# Designing a minibinder against a DUF3291 protein

The target is a DUF3291 domain-containing protein from Rhodobacterales, possibly shown as a single domain, and the binder is an 84-residue miniprotein.

Target sequence: MKHPAGHHLAELNLGILKYDWDDPRVQDIVNGLDLVNGVAQRAPGFVWMMNEETMDSEQNDPEGAMGGNPRMASTLSVWESVETLEHFVWNTVHKRFYDRKDEWYDMGAALRFVMWWVPEGHRPTMAEAMERFRHLEKHGESDFAFGWSSIKSAELWKTKACGTGQAA

Starting binder sequence: SDGEIKFEFMLRLDKYAMTATPEELENIMEEAYQHAKDFSILNAESLVHYLKSLAKDLNPEQRKIVEKYIKLLEELIEEMKAAQ

Co-folded model of the target and the binder:
Amino acid sequence: MKHPAGHHLAELNLGILKYDWDDPRVQDIVNGLDLVNGVAQRAPGFVWMMNEETMDSEQNDPEGAMGGNPRMASTLSVWESVETLEHFVWNTVHKRFYDRKDEWYDMGAALRFVMWWVPEGHRPTMAEAMERFRHLEKHGESDFAFGWSSIKSAELWKTKACGTGQAA
Amino acid sequence: SDGEIKFEFMLRLDKYAMTATPEELENIMEEAYQHAKDFSILNAESLVHYLKSLAKDLNPEQRKIVEKYIKLLEELIEEMKAAQ
């Protein structure tokens, strides 16, 4: 995928927890996500992340873009480039959390990940993010919406360390 | 790997730095610096970036400690680059 001039990378990650957010069985991932998101905000290339209050509202609104699933666990962020996001993801979530995802996530509702280009300064809404996500699901990868399989460096990182690259 | 070790220190700092005593923070930073001698340039630079951001949220006594180690890490990175 070619990085257009004057653009940043937007990313949505979403999954469905097996249990309610306050259930002790998901506290390790809930606490881990909080820590990862705190570190992300100080990482090279980080631009912006949708705050927790707005995300909670979006996830719980039955009339909203996400359809109102209270067990949805999602992150919406903007990064300067794919390379900065890859570097962060590879160094943070993969080995500590990915191997245990079955403990925390409903694997019938597979983890979803989508990326797209936004003009510098743009902050995506959840409606925009869900449009990109649904486009990826329906039409496959394109400049409008893509996943890790469209990124050659991500394939190298997946092959080198763990075989699959799933982002926080 | 050096990326994993770096991330461990970032997590410890993110969780504890704002409430750490100067002695506790000094110990964490010294340990991180000793490991950083074996980091790639990319991971050492990533740590410095993280620390510069963290320092802005620390009290003056904590900030002074972190800024000391930022300078040490920057010197280490310059030595690494010169050795390439």

The site on the target comprises two helical stretches, one bearing L35, V36, G38, V39 and R42, the other H87, F88, N91, T92, K95 and R96, along with loop residues A43 and P44. It offers both nonpolar surface and positively charged side chains.

All structures and outcomes here come from computer models of the complex, not from measurements. Each step mutates the binder and compares the result with the incumbent, the best design so far.

## Step 1

Problem: What does L11->F, in helix 1, do to the starting binder?

Solution: The mutation is computed to be favorable. The starting design cannot be placed reliably on the target, so L11 has no dependable contacts to compare. F11 rests against the target's L35, V36, V39, T92 and R96, reaching both helical stretches. A broad aromatic ring plausibly covers this largely nonpolar patch better than leucine can. The L11->F design becomes the incumbent.

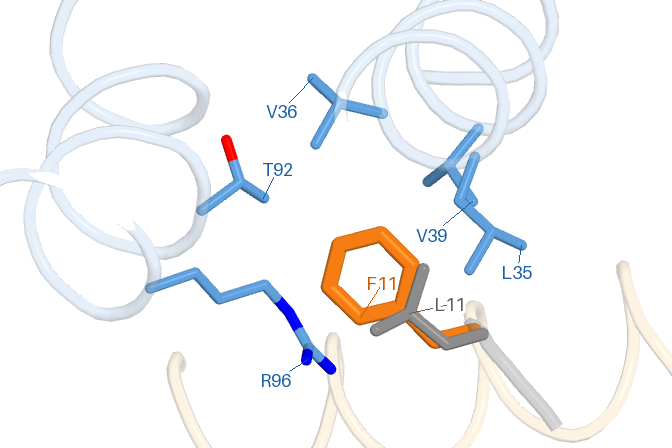
L11->F beside target L35, V36, V39, T92 and R96, with the old side chain gray, the new one orange and target residues blue. Dashes in these pictures mark polar contacts in a single prediction; a bond that most other predictions lack is treated as absent in the text.

## Step 2

Problem: How does the incumbent respond to E4->L in helix 1?

Solution: Predicted affinity falls sharply. Binder E4 lies against the target's K95 and forms a salt bridge with it. Leucine could still touch the lysine's hydrocarbon stem but cannot pair with its charge, which may be why the variant has no well-defined binding mode. E4 stays.

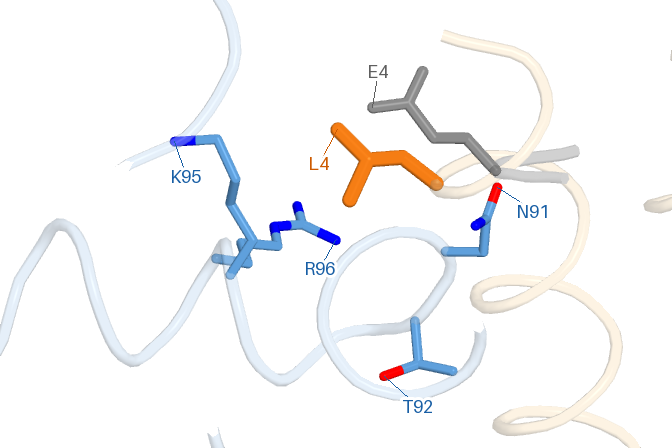
E4->L shown with target N91, T92, K95 and R96.

## Step 3

Problem: What follows from L54->P in helix 3?

Solution: This is predicted to be severely damaging. Binder L54 leans on the target's R42, whereas the proline variant has no reliable placement. Proline removes leucine's projecting side chain and lacks the backbone NH that a helix uses for hydrogen bonding. Either could contribute, and this step alone cannot separate them. The mutation is dropped.

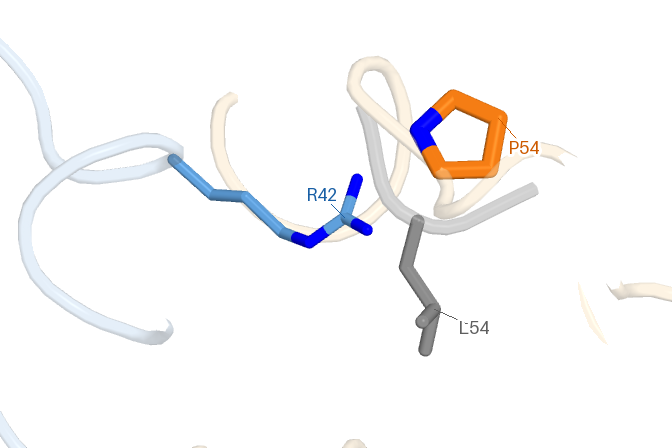
L54->P laid onto the earlier design's pose, near target R42.

## Step 4

Problem: How does L54->A fare at the same position?

Solution: It is computed to be strongly unfavorable. Leucine's contact with target R42 again gives way to an uncertain complex. Since alanine suits helices well, backbone disruption cannot be the whole explanation at this position. The leucine side chain itself seems to matter, and the incumbent keeps it.

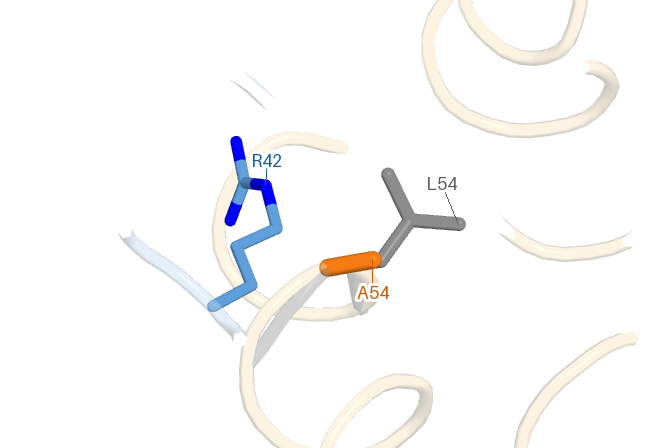
L54->A superimposed on the earlier design's pose, with target R42.

## Step 5

Problem: What is the effect of F7->L in helix 1?

Solution: A large drop in affinity is predicted. Binder F7 nestles among the target's V39, H87, F88, N91 and T92, and with L7 the model no longer settles on an arrangement. Leucine is still hydrophobic, so the inference is that this spot needs the size or flat face of a ring, particularly beside the aromatic H87 and F88. F7 is retained.

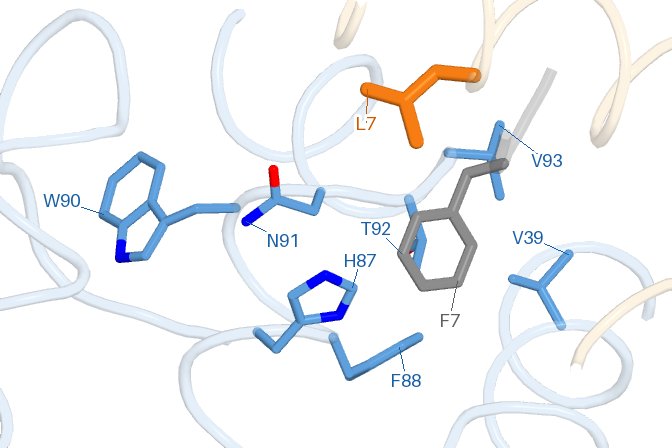
F7->L among target V39, H87, F88, W90, N91, T92 and V93.

## Step 6

Problem: Does Y50->Q, in helix 3, help or hurt?

Solution: The mutation is computed to be unfavorable. Binder Y50 sits against the target's R42, while the glutamine variant docks without certainty. An aromatic ring gives arginine a broad surface to lie on and can attract its positive charge. Glutamine keeps some polarity but probably makes a poorer support. The incumbent stands.

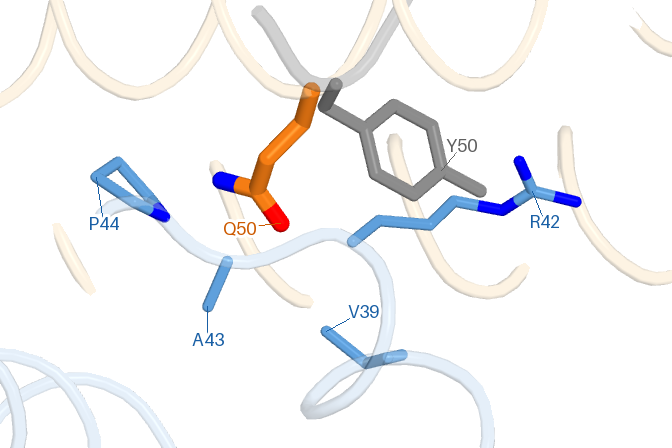
Y50->Q shown with target V39, R42, A43 and P44.

## Step 7

Problem: What happens with M18->Y, in the loop after helix 1?

Solution: Predicted affinity falls steeply. Binder M18 only grazes the target's R42, and Y18 leaves the binding mode unresolved. So faint a contact does not explain so large a loss. A rigid ring might fit the loop less well than flexible methionine, but that is conjecture. M18 remains.

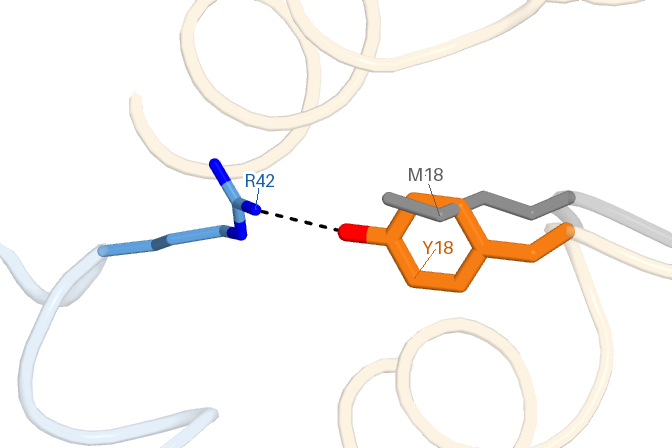
M18->Y near target R42.

## Step 8

Problem: Where does D57->G, in helix 3, leave the design?

Solution: The change is predicted to be highly damaging. Binder D57 forms a salt bridge with the target's R42, and the glycine variant has no trustworthy position on the target. Glycine both removes the negative charge and tends to loosen helices, so the loss may be electrostatic, structural or both. It is not carried forward.

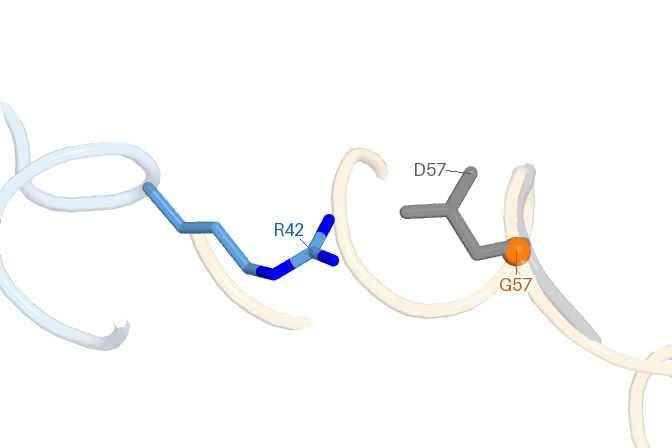
D57->G laid onto the earlier design's pose, beside target R42.

## Step 9

Problem: What comes of S1->I at the binder's N-terminus?

Solution: Predicted affinity falls. Binder S1, just ahead of helix 1, brushes the target's N91, and the isoleucine variant cannot be positioned with confidence. That marginal contact explains little, although a small polar residue may suit a chain end better than a branched hydrophobic one. Serine is kept.

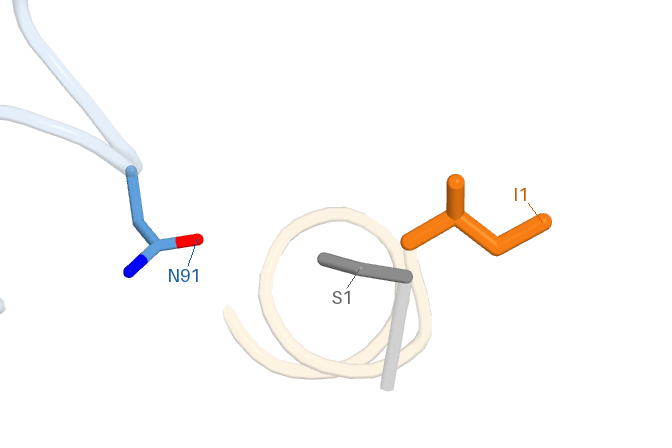
S1->I near target N91.

## Step 10

Problem: How does E4->F, in helix 1, compare with the incumbent?

Solution: It is computed to be very unfavorable. The packing and salt bridge between binder E4 and target K95 are replaced by an ill-defined interface. An aromatic ring can interact with lysine, but here it does no better at replacing glutamate than leucine does. Both substitutes are uncharged and hydrophobic, which suggests that the charge pair matters. E4 stays.

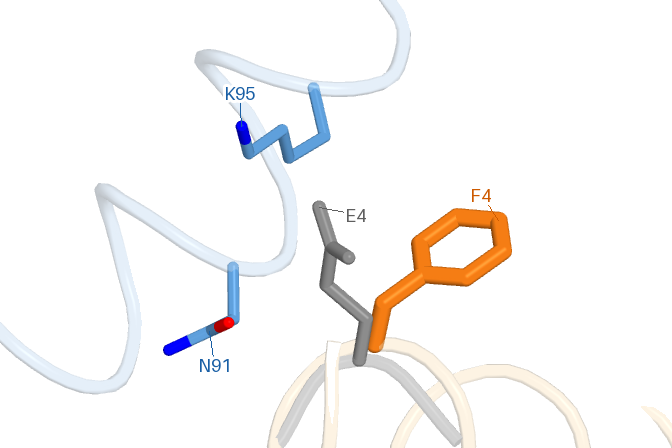
E4->F superimposed on the earlier design's pose, with target N91 and K95.

## Step 11

Problem: What does E8->Q do in helix 1?

Solution: This mutation is predicted to be damaging. Binder E8 makes a salt bridge with the target's R96, and with Q8 the docking becomes uncertain. Glutamine has nearly the same size and shape as glutamate and can still form hydrogen bonds, so the missing negative charge is the likeliest cause. The incumbent is unchanged.

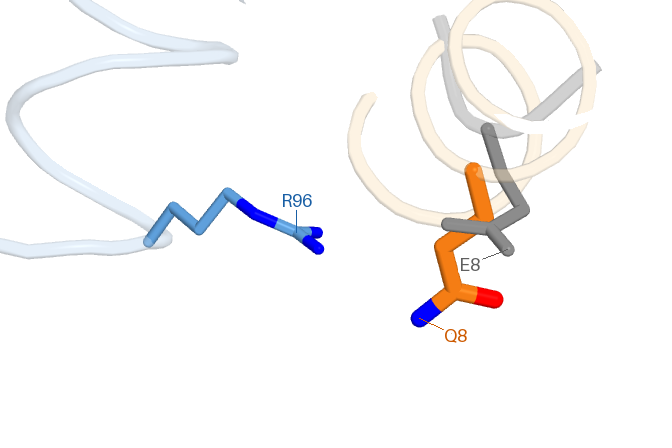
E8->Q beside target R96.

## Step 12

Problem: Is N43->D, in helix 3, a gain or a loss?

Solution: The computed effect is unfavorable. Binder N43 makes only glancing contact with the target's H87, and the aspartate variant has no dependable binding mode. The contacts do not account for this. Still, the result cautions against assuming that an added acid helps anywhere near a site rich in basic residues. N43 is retained.

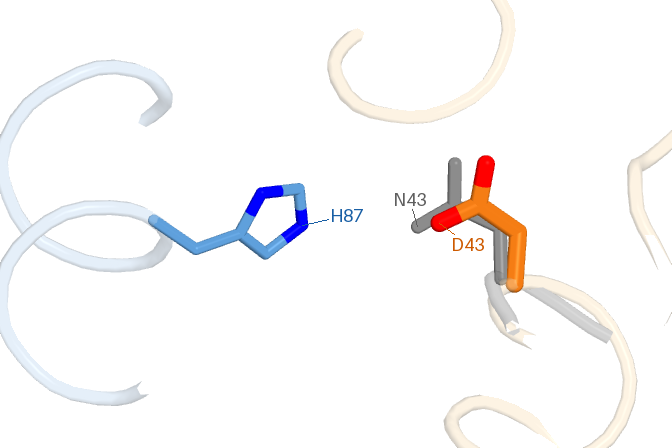
N43->D near target H87.

## Step 13

Problem: What is the result of S46->N in helix 3?

Solution: It is predicted to be tolerated, with essentially no change. Binder S46 just reaches the target's P44, while N46 presses against P44 and hydrogen-bonds to the target's H87. Extra contacts need not mean a better design: a polar group gives up bonds to water when it joins an interface, which may cancel the benefit. The incumbent keeps S46.

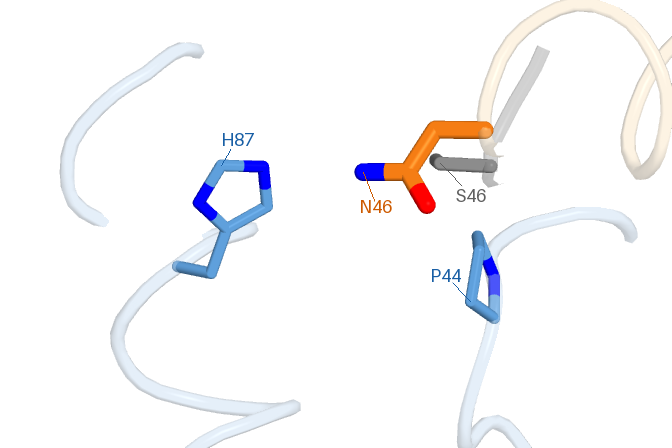
S46->N with target P44 and H87.

## Step 14

Problem: What happens when helix 3 carries L54->M?

Solution: Predicted affinity falls a long way. Binder L54 contacts target R42, but the M54 variant finds no convincing placement. Methionine is hydrophobic, helix-friendly and close to leucine in size, yet it fares as poorly as proline and alanine. The three results suggest that leucine's branched shape is important, whether against R42 or within the binder's own fold. L54 stays.

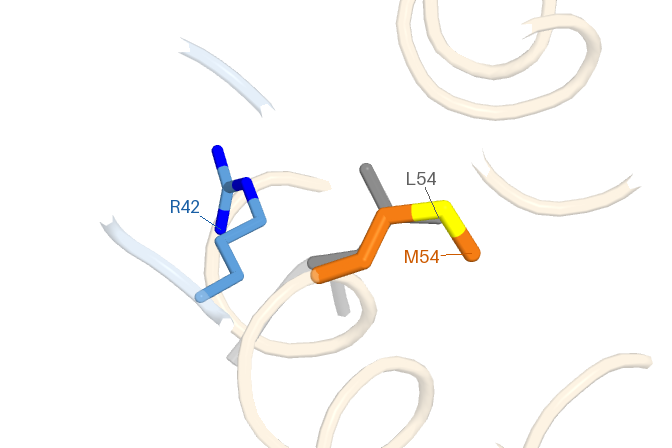
L54->M beside target R42.

## Step 15

Problem: How does the design fare with D14->E in helix 1?

Solution: The mutation is predicted to be advantageous. Binder D14 lies against the target's G38 and V39 and forms a salt bridge with R42. E14 preserves all of this and also reaches the target's L35. The extra methylene probably adds nonpolar contact without sacrificing the charge pair, and glutamate's greater preference for helices may help too. The incumbent is now L11->F/D14->E.

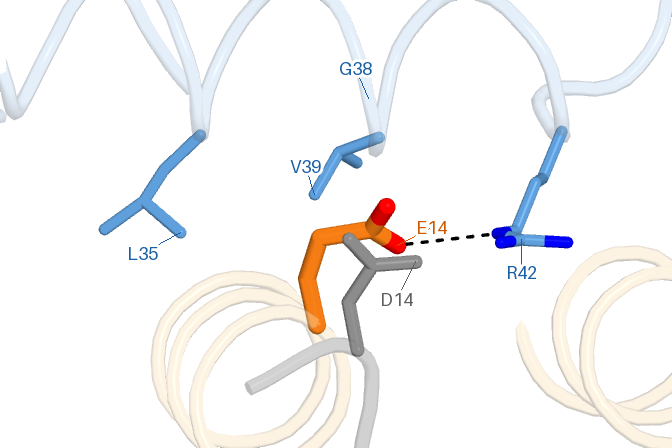
D14->E with target L35, G38, V39 and R42.

## Step 16

Problem: What does S46->Y, in helix 3, do to this incumbent?

Solution: Predicted affinity rises substantially. In the incumbent, binder S46 rests against the target's P44 alone, whereas Y46 spreads across A43, P44 and H87. Aromatic rings fit well against proline and histidine. Because asparagine also reaches P44 and H87 without a gain, broad ring surface seems to be the useful feature, though asparagine is tested without D14->E. The mutation is carried forward.

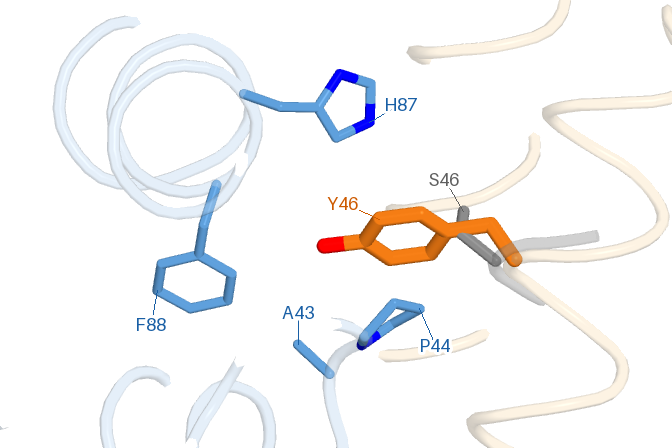
S46->Y with target A43, P44, H87 and F88.

## The resulting design

The best design overall is L11->F/D14->E/S46->Y. It is computed to be far more favorable than the start, and its interface is modelled with confidence.

Final binder sequence: SDGEIKFEFMFRLEKYAMTATPEELENIMEEAYQHAKDFSILNAEYLVHYLKSLAKDLNPEQRKIVEKYIKLLEELIEEMKAAQ

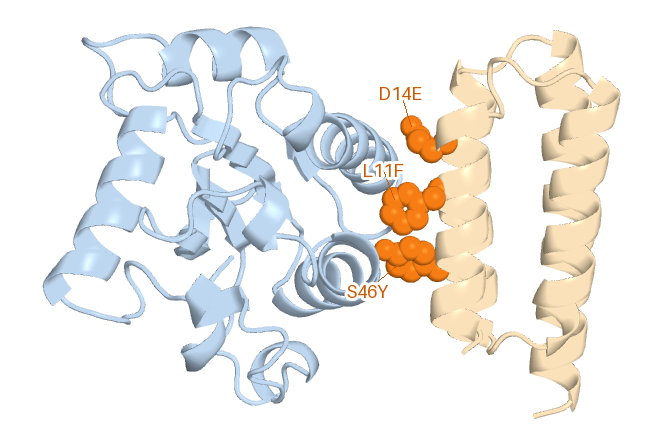
The whole final complex, with the target pale blue, the binder pale orange and side chains that differ from the start as orange spheres.

## What this target wants

The predictions favor a binder that presents helices 1 and 3 to the site, with aromatic rings over its uncharged surface. Binder F7 meets target H87, F88, N91 and T92, binder F11 covers the patch around L35, V36 and V39, and binder Y46 lies over A43, P44 and H87.

They also favor acids placed opposite specific target charges: E4 with K95, E8 with R96, and both E14 and D57 with R42. Target R42 is a hub, also contacted by binder Y50, S53 and L54, with tyrosine preferred to glutamine at position 50 and leucine to every alternative tried at 54. Binder K6 hydrogen-bonds to target H87, M10 touches V39 and H49 touches A43 and P44, but these three binder residues, like S53, are untested.

The models argue against neutralizing those acids, replacing the interface rings with smaller side chains, or treating similar hydrophobic residues as interchangeable. They also discourage assuming that lightly contacting positions are free to change, since the mutations at binder S1, M18 and N43 all lower predicted affinity.